# A minibinder on the aromatic face of a transport-associated protein

We begin with a helical minibinder of 91 residues, its second and third helices resting against a transport-associated protein from Planctomycetales, possibly just one domain of that protein.

Here is the target: MEALAPACALVDHVHGLLSQSPHIAPRDLQVIADEGAVRLHGTVGSFFQKQMAQELLRRVDGVERIENLLQVNW

And here is the starting design: SNNAFEEKFAANPNINLDALLKDVESLVKTARKEKLSKDTIARIAKTLLSVLGINPEEFDFGDDDDEEAVEALLVSIYERAAEVVAARKAQ

Predicted structure:
């Protein structure tokens, strides 16, 4: 019971980072991690927010690839 | 020469041009505040420009992170986006 899956810790970190960012206001944010790939689902209010979410993740240790599926809803 | 950018937007009259220009403004403001690297600016700008139908080759996303060069780039991106938005509204 002592081993946490690294993907769960990564998901929690990424979810917190995006939810707390002043540049992104995601709704219904879902983060899925699989062996260094991170997939983002949810809704943001602009294309800038969508791309900024991807850029914030690029500096996170353990994120090697990003699949940005956030939908833009004005 | 590459009309694919224009074709992406021609069929949707509900594209919110004011919101897209605000997106470019947000990039500029955030790049100044957070001192985003030129690589980060280029990646965000290329996507925003593509949504507006602007060819990113119009801009010099060169390799230097000189603050004056970055500022000139940001200004040129905003001015071009504003020009395109105004032109599309006039149609």
């Amino acid at each position: 019971m002592e081993a946490l899956a690294p993907a769960c810790a990564l998901v929690d970190h990424v979810h917190g980072l995006l939810s707390q960012s002043p540049h992104i206001a995601p709704r219904d944010l879902q983060v899925i991690a699989d062996e260094g790939a991170v997939r983002l689902h949810g809704t943001v209010g602009s294309f800038f927010q969508k791309q900024m979410a991807q850029e914030l993740l690029r500096r996170v240790d353990g994120v090697e690839r990003i699949e940005n599926l956030l939908q833009v809803n004005w | 020469s590459n009309n694919a950018f224009e074709e992406k937007f021609a069929a949707n009259p509900n594209i919110n041009l004011d919101a897209l220009l605000k997106d470019v403004e947000s990039l500029v403001k955030t790049a100044r505040k957070e001192k985003l690297s030129k690589d980060t600016i280029a990646r965000i700008a290329k996507t925003l420009l593509s949504v507006l139908g602007i060819n990113p080759e119009e801009f010099d996303f060169g390799d230097d992170d000189d603050e004056e060069a970055v500022e000139a780039l940001l200004v040129s991106i905003y001015e071009r986006a504003a020009e395109v938005v105004a032109a599309r509204k006039a149609q």

The binder's helix 2 runs past the target's W74, S46, F47, F48, M52 and H23. Helix 3 also meets F47 and F48, along with the target's polar Q51, E55 and R58. Every complex we look at is a model, and every outcome is computed from such models rather than measured. All swaps are in the binder, and each mutant is built on, and compared with, the best design so far.

## Helix 2 and the target's F48

Our first mutant is L27Q+E34K+L36I. L27 lies against the target's F48, E34 hydrogen-bonds to its H23, and L36, in a loop, has no lasting contact. Predicted affinity falls, and the model cannot place the binder reliably. A polar amide may suit the phenyl ring poorly, and lysine cannot accept a hydrogen bond as glutamate can.

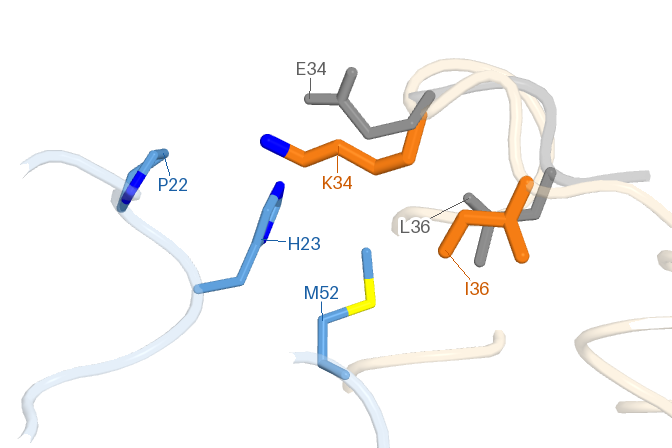
L36I and E34K near the target's P22, H23 and M52, overlaid on the earlier pose, with old side chains gray, new ones orange and target residues blue. Each close-up shows one of several predicted models, with close polar atoms joined by dashes; some don't hold up in repeat predictions, and the text doesn't count them.

Now take F5Y+T30V. F5, in helix 1, makes no stable contact, while T30 sits among the target's H23, F48 and M52. By the model, this mutant is more likely to bind, so we keep both swaps. V30 has the same neighbors, and Y5 stays off the target. Trading threonine's hydroxyl for a methyl plausibly suits this greasy spot, though we cannot separate the two swaps.

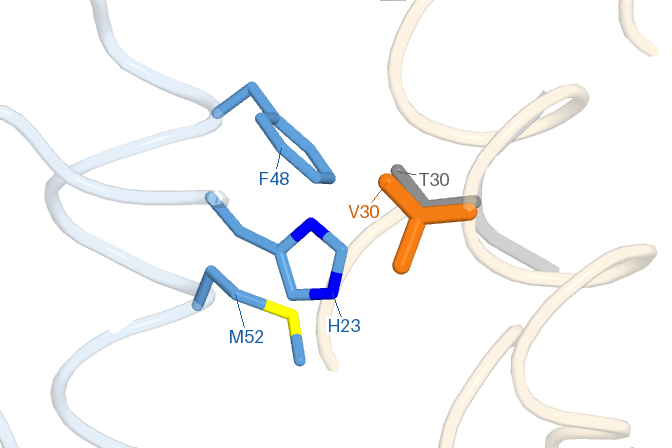
T30V among the target's H23, F48 and M52.

In F9Y+S26T, the old F9 has no regular partner on the target, and S26 touches F48. Predicted affinity hardly moves, and we leave the pair aside. T26 still touches F48, Y9 finds no partner, and the binder's L20 picks up the target's W74.

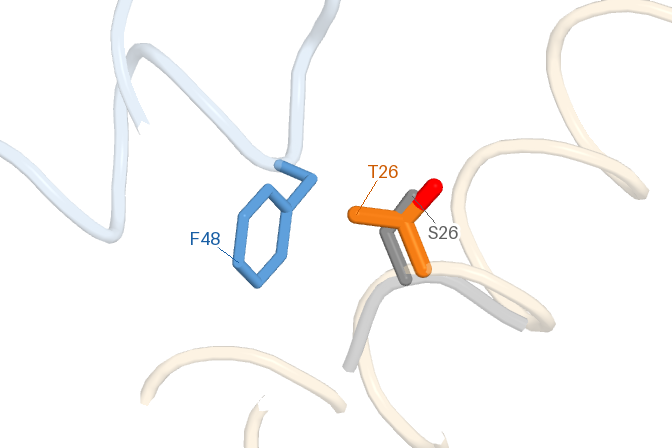
S26T beside the target's F48.

Next comes D23M+S26W+V30F. The binder's D23 hydrogen-bonds to the target's S46 and the backbone of F47; S26 and V30 both touch F48, and V30 also meets H23 and M52. The mutant is predicted to be far less likely to bind, and no trustworthy pose emerges. Methionine cannot reproduce aspartate's hydrogen bonds, and two large rings may crowd F48.

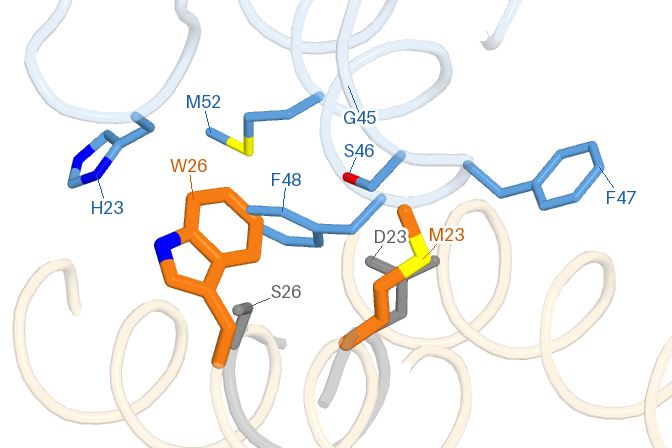
D23M and S26W on the earlier pose, near the target's H23, S46, F47 and F48.

## The rim, from H23 to E55

V30Q+E34L+R43D changes the valine against the target's H23, F48 and M52, the glutamate bonded to H23, and the arginine that forms a salt bridge with E55 close to R58. Predicted affinity drops sharply, leaving the pose uncertain. Aspartate would remove the like-charge pairing with R58 but create one with E55. The other swaps put a polar group in a greasy spot and give up a hydrogen bond, so any of them could contribute.

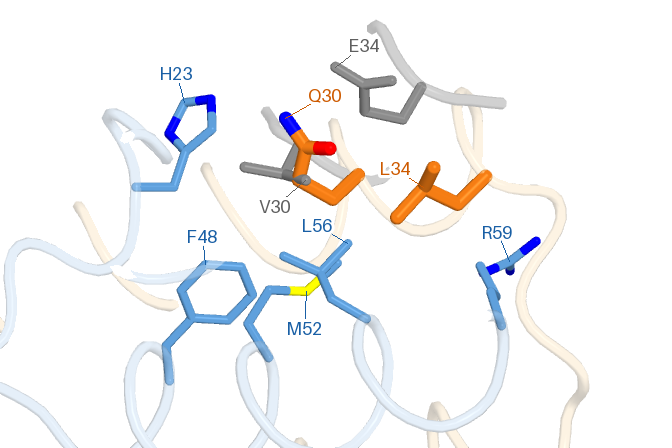
V30Q and E34L near the target's H23, F48, M52, L56 and R59.

With A19K+L27A+E34D, we replace an alanine that grazes the target's W74, the leucine on F48 and the glutamate at H23. Binding becomes much less likely, by the model, which settles on no clear arrangement. Alanine probably leaves F48 exposed, and aspartate may be too short to reach H23.

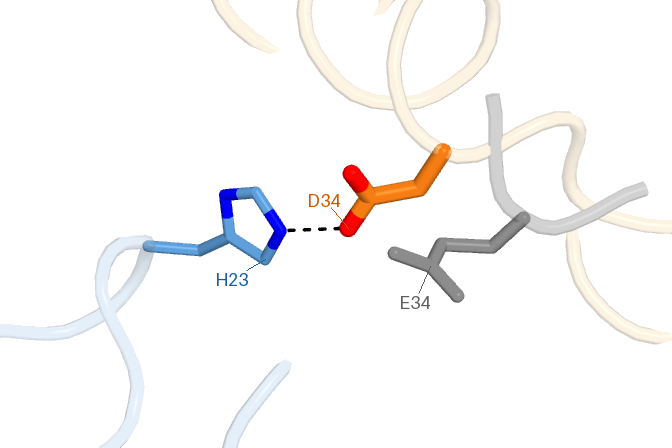
E34D beside the target's H23.

## The aromatic patch of F47, F48 and W74

F9Y+S26T+L27F revisits an earlier pair and adds a swap at L27. Both S26 and L27 touch the target's F48, while F9 has no stable contact. Predicted affinity rises greatly, and all three swaps go forward. T26 and F27 lie against F48, and Y9 and L20 now meet W74. Because the pair alone changes little, L27F makes the difference in this background, probably by offering F48 a broad aromatic face.

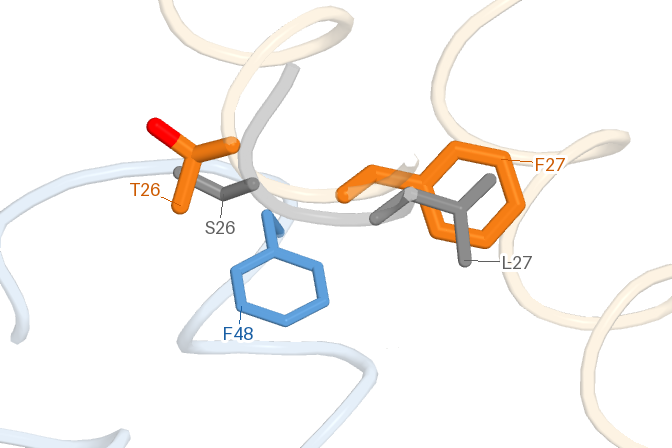
S26T and L27F against the target's F48.

Consider Y5W+K8Y. In the best design so far, Y5 rests on the target's W74, and K8 has no lasting contact. The model finds binding about as likely as before, so neither swap stays. Y8 touches F47 and hydrogen-bonds to W74, but W5 loses its hold on the target. The gain and the loss may cancel.

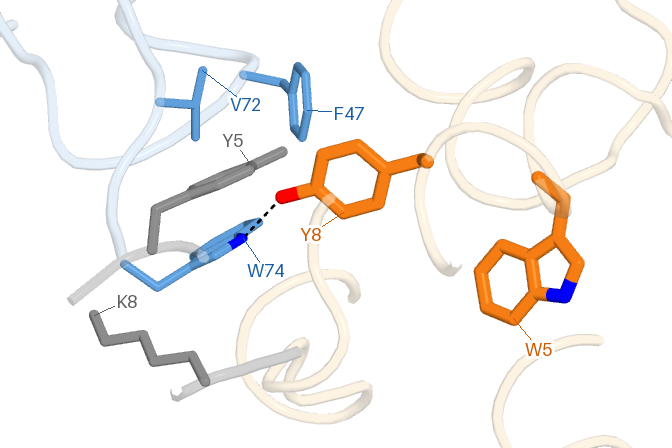
K8Y and Y5W near the target's F47, V72 and W74, with the old binder laid onto the new pose.

S1G+Y9F+F27I alters the free first residue, the tyrosine on the target's W74 and the phenylalanine on F48. Predicted affinity falls steeply, and the binder's placement is unreliable. Isoleucine, branched close to the backbone, may cover F48 poorly, though the missing hydroxyl at position 9 could matter too.

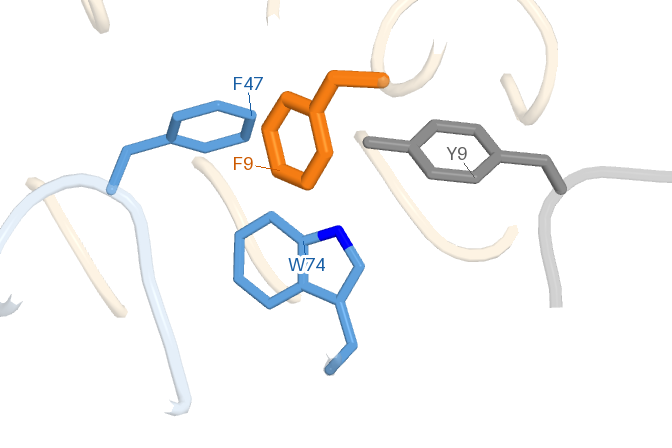
Y9F on the earlier pose, near the target's F47 and W74.

Y9F+F27L returns those same partners of W74 and F48 to their starting identities. This mutant is less likely to bind, by the model. L27 still reaches the target's F48, but the binder's L48 no longer does, and F9 lets go of W74. That fits the idea that a ring at 27 helps seat the surrounding residues.

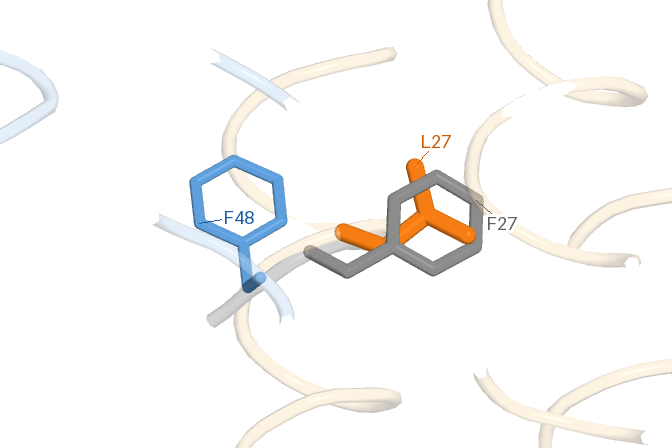
F27L against the target's F48.

## The edge at H23 and M52

In A4Y+E34S, A4 has no regular target contact, while E34 touches and hydrogen-bonds to the target's H23. Down goes the predicted affinity. Y4 finds no partner, and S34 only brushes H23. The lost hydrogen bond is the likelier cause, since serine has neither glutamate's reach nor its charge.

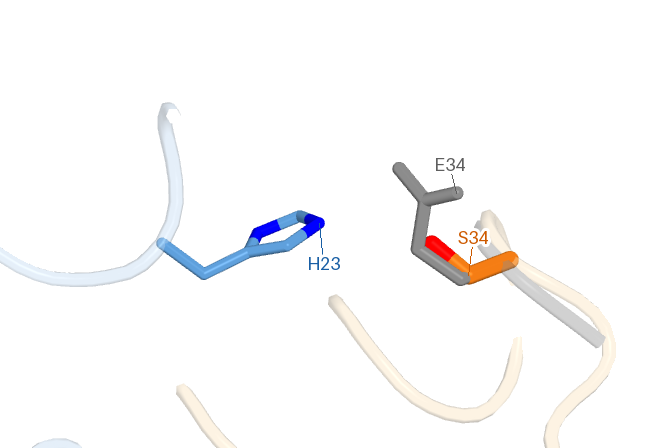
E34S beside the target's H23.

K8A+N12D+L36F replaces two residues without stable contacts and a loop leucine that just skims the target's M52. Predicted affinity rises, and this becomes the best design so far. F36 settles against M52, while A8 and D12 remain off the target. The binder's Y5 and T47 also gain contact with F47. An aromatic ring pairs well with methionine, which makes L36F a plausible contributor, although no mutant isolates it.

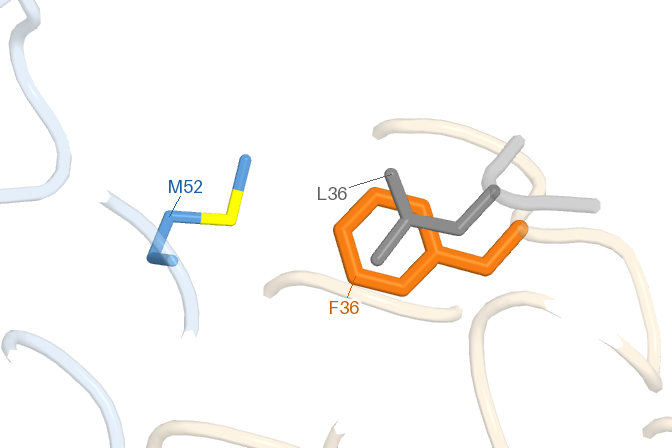
L36F against the target's M52.

## Around S46, F47 and W74

Now L20A+D23N+A90K. L20 lies on the target's F47 and W74. D23 hydrogen-bonds to S46 and the backbone of F47 and F48, and A90, in helix 4, has no lasting contact. The model makes this mutant far less likely to bind and offers no dependable pose. Alanine may leave a cavity, while asparagine replaces a charged acceptor with a neutral group less suited to gathering backbone NH donors.

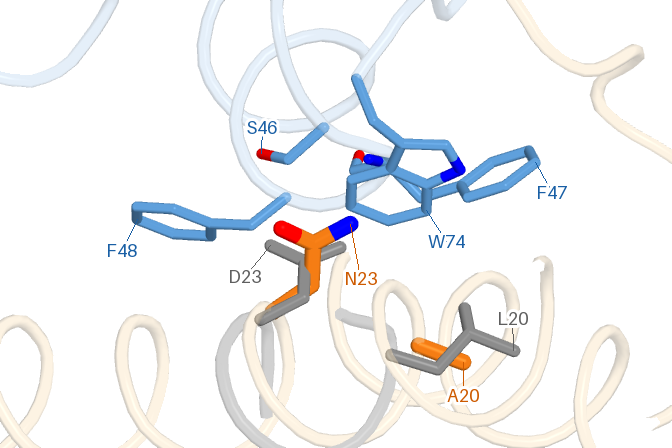
D23N and L20A on the earlier pose, near the target's S46, F47, F48 and W74.

D23W+R43F+L48I changes that same aspartate, the arginine paired with the target's E55, and the leucine touching F47 and F48. We see a large fall in predicted affinity, again without a convincing pose. The new rings can preserve neither the aspartate's hydrogen bonds nor the salt bridge, which is a likely explanation.

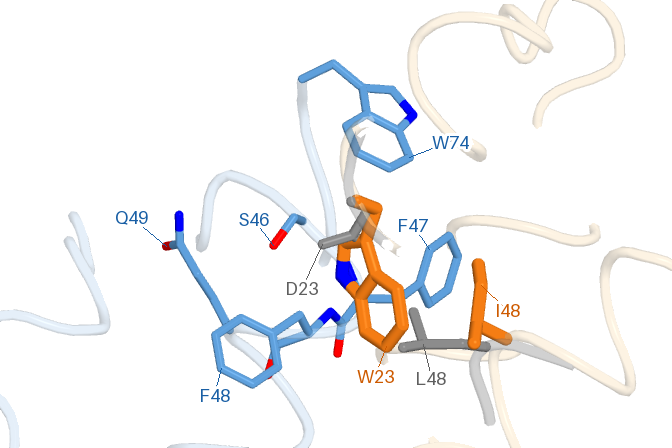
D23W and L48I on the earlier pose, near the target's S46, F47, F48 and W74.

Y9F+L20M+F27V involves all three target rings. Y9 now touches F47 and hydrogen-bonds to W74, L20 touches both, and F27 covers F48. By the model, binding is much less likely. M20 and V27 keep their partners, but F9 disengages. The binder's N16 gains W74, while D23 loses W74, R43 its packing against E55, and I44 its packing against Q51. A smaller residue at 27 and a missing hydroxyl at 9 may loosen the wider fit.

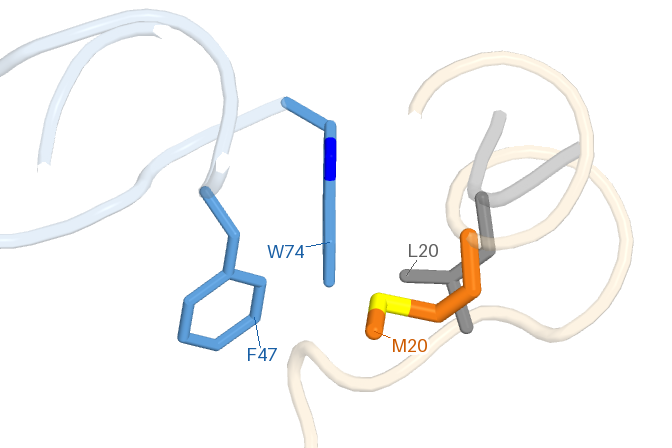
L20M beside the target's F47 and W74.

In A19L+F27L+F36H, the outgoing residues touch the target's W74, F48 and M52, respectively. Predicted affinity plunges. The binder shifts: L19 meets S46 and W74, L27 stays on F48, H36 leaves M52 to hydrogen-bond with R59, and T40 hydrogen-bonds to E55. Meanwhile Y5 loses F47, L20 loses W74, and Y9's hydrogen bond to W74 breaks. The new polar contacts apparently cannot make up for the disturbed aromatic packing.

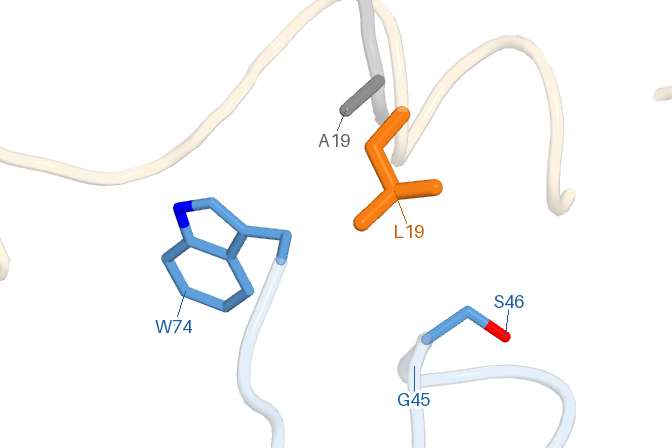
A19L near the target's G45, S46 and W74.

## What the target wants

The best design overall carries F5Y+K8A+F9Y+N12D+S26T+L27F+T30V+L36F. Its modeled interface is confident, and its predicted affinity is far above the starting design's.

Here is its sequence: SNNAYEEAYAADPNINLDALLKDVETFVKVARKEKFSKDTIARIAKTLLSVLGINPEEFDFGDDDDEEAVEALLVSIYERAAEVVAARKAQ

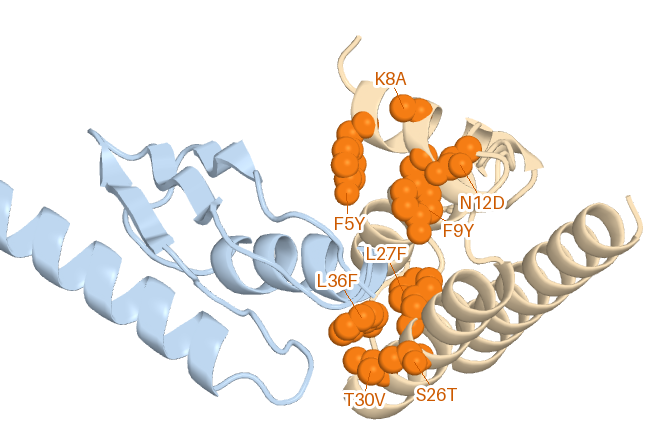
The final complex, with the target pale blue, the binder pale orange and the side chains that differ from the start as orange spheres.

The predictions favor close hydrophobic cover for the target's aromatic patch. The clearest case is the binder's F27 on the target's F48, flanked by T26, V30 and I44. The binder's L20, L48 and V51 cover F47, with A19 and L20 against W74. From helix 1, Y5 and Y9 add rings against F47 and hydrogen bonds to the V72 backbone and W74, respectively. The binder's F36 covers the target's M52.

Around that patch, the models favor keeping the binder's polar residues: D23 at the target's S46 and the F47 and F48 backbone, E34 at H23, R43 at E55, and T47 at Q51, though T47 is never varied.

They disfavor mutants that put smaller or polar residues at 27, put bulk or an amide at 30, shorten or replace E34, or give up D23 or R43. These swaps always come in combinations, so the warning about any single position remains an inference.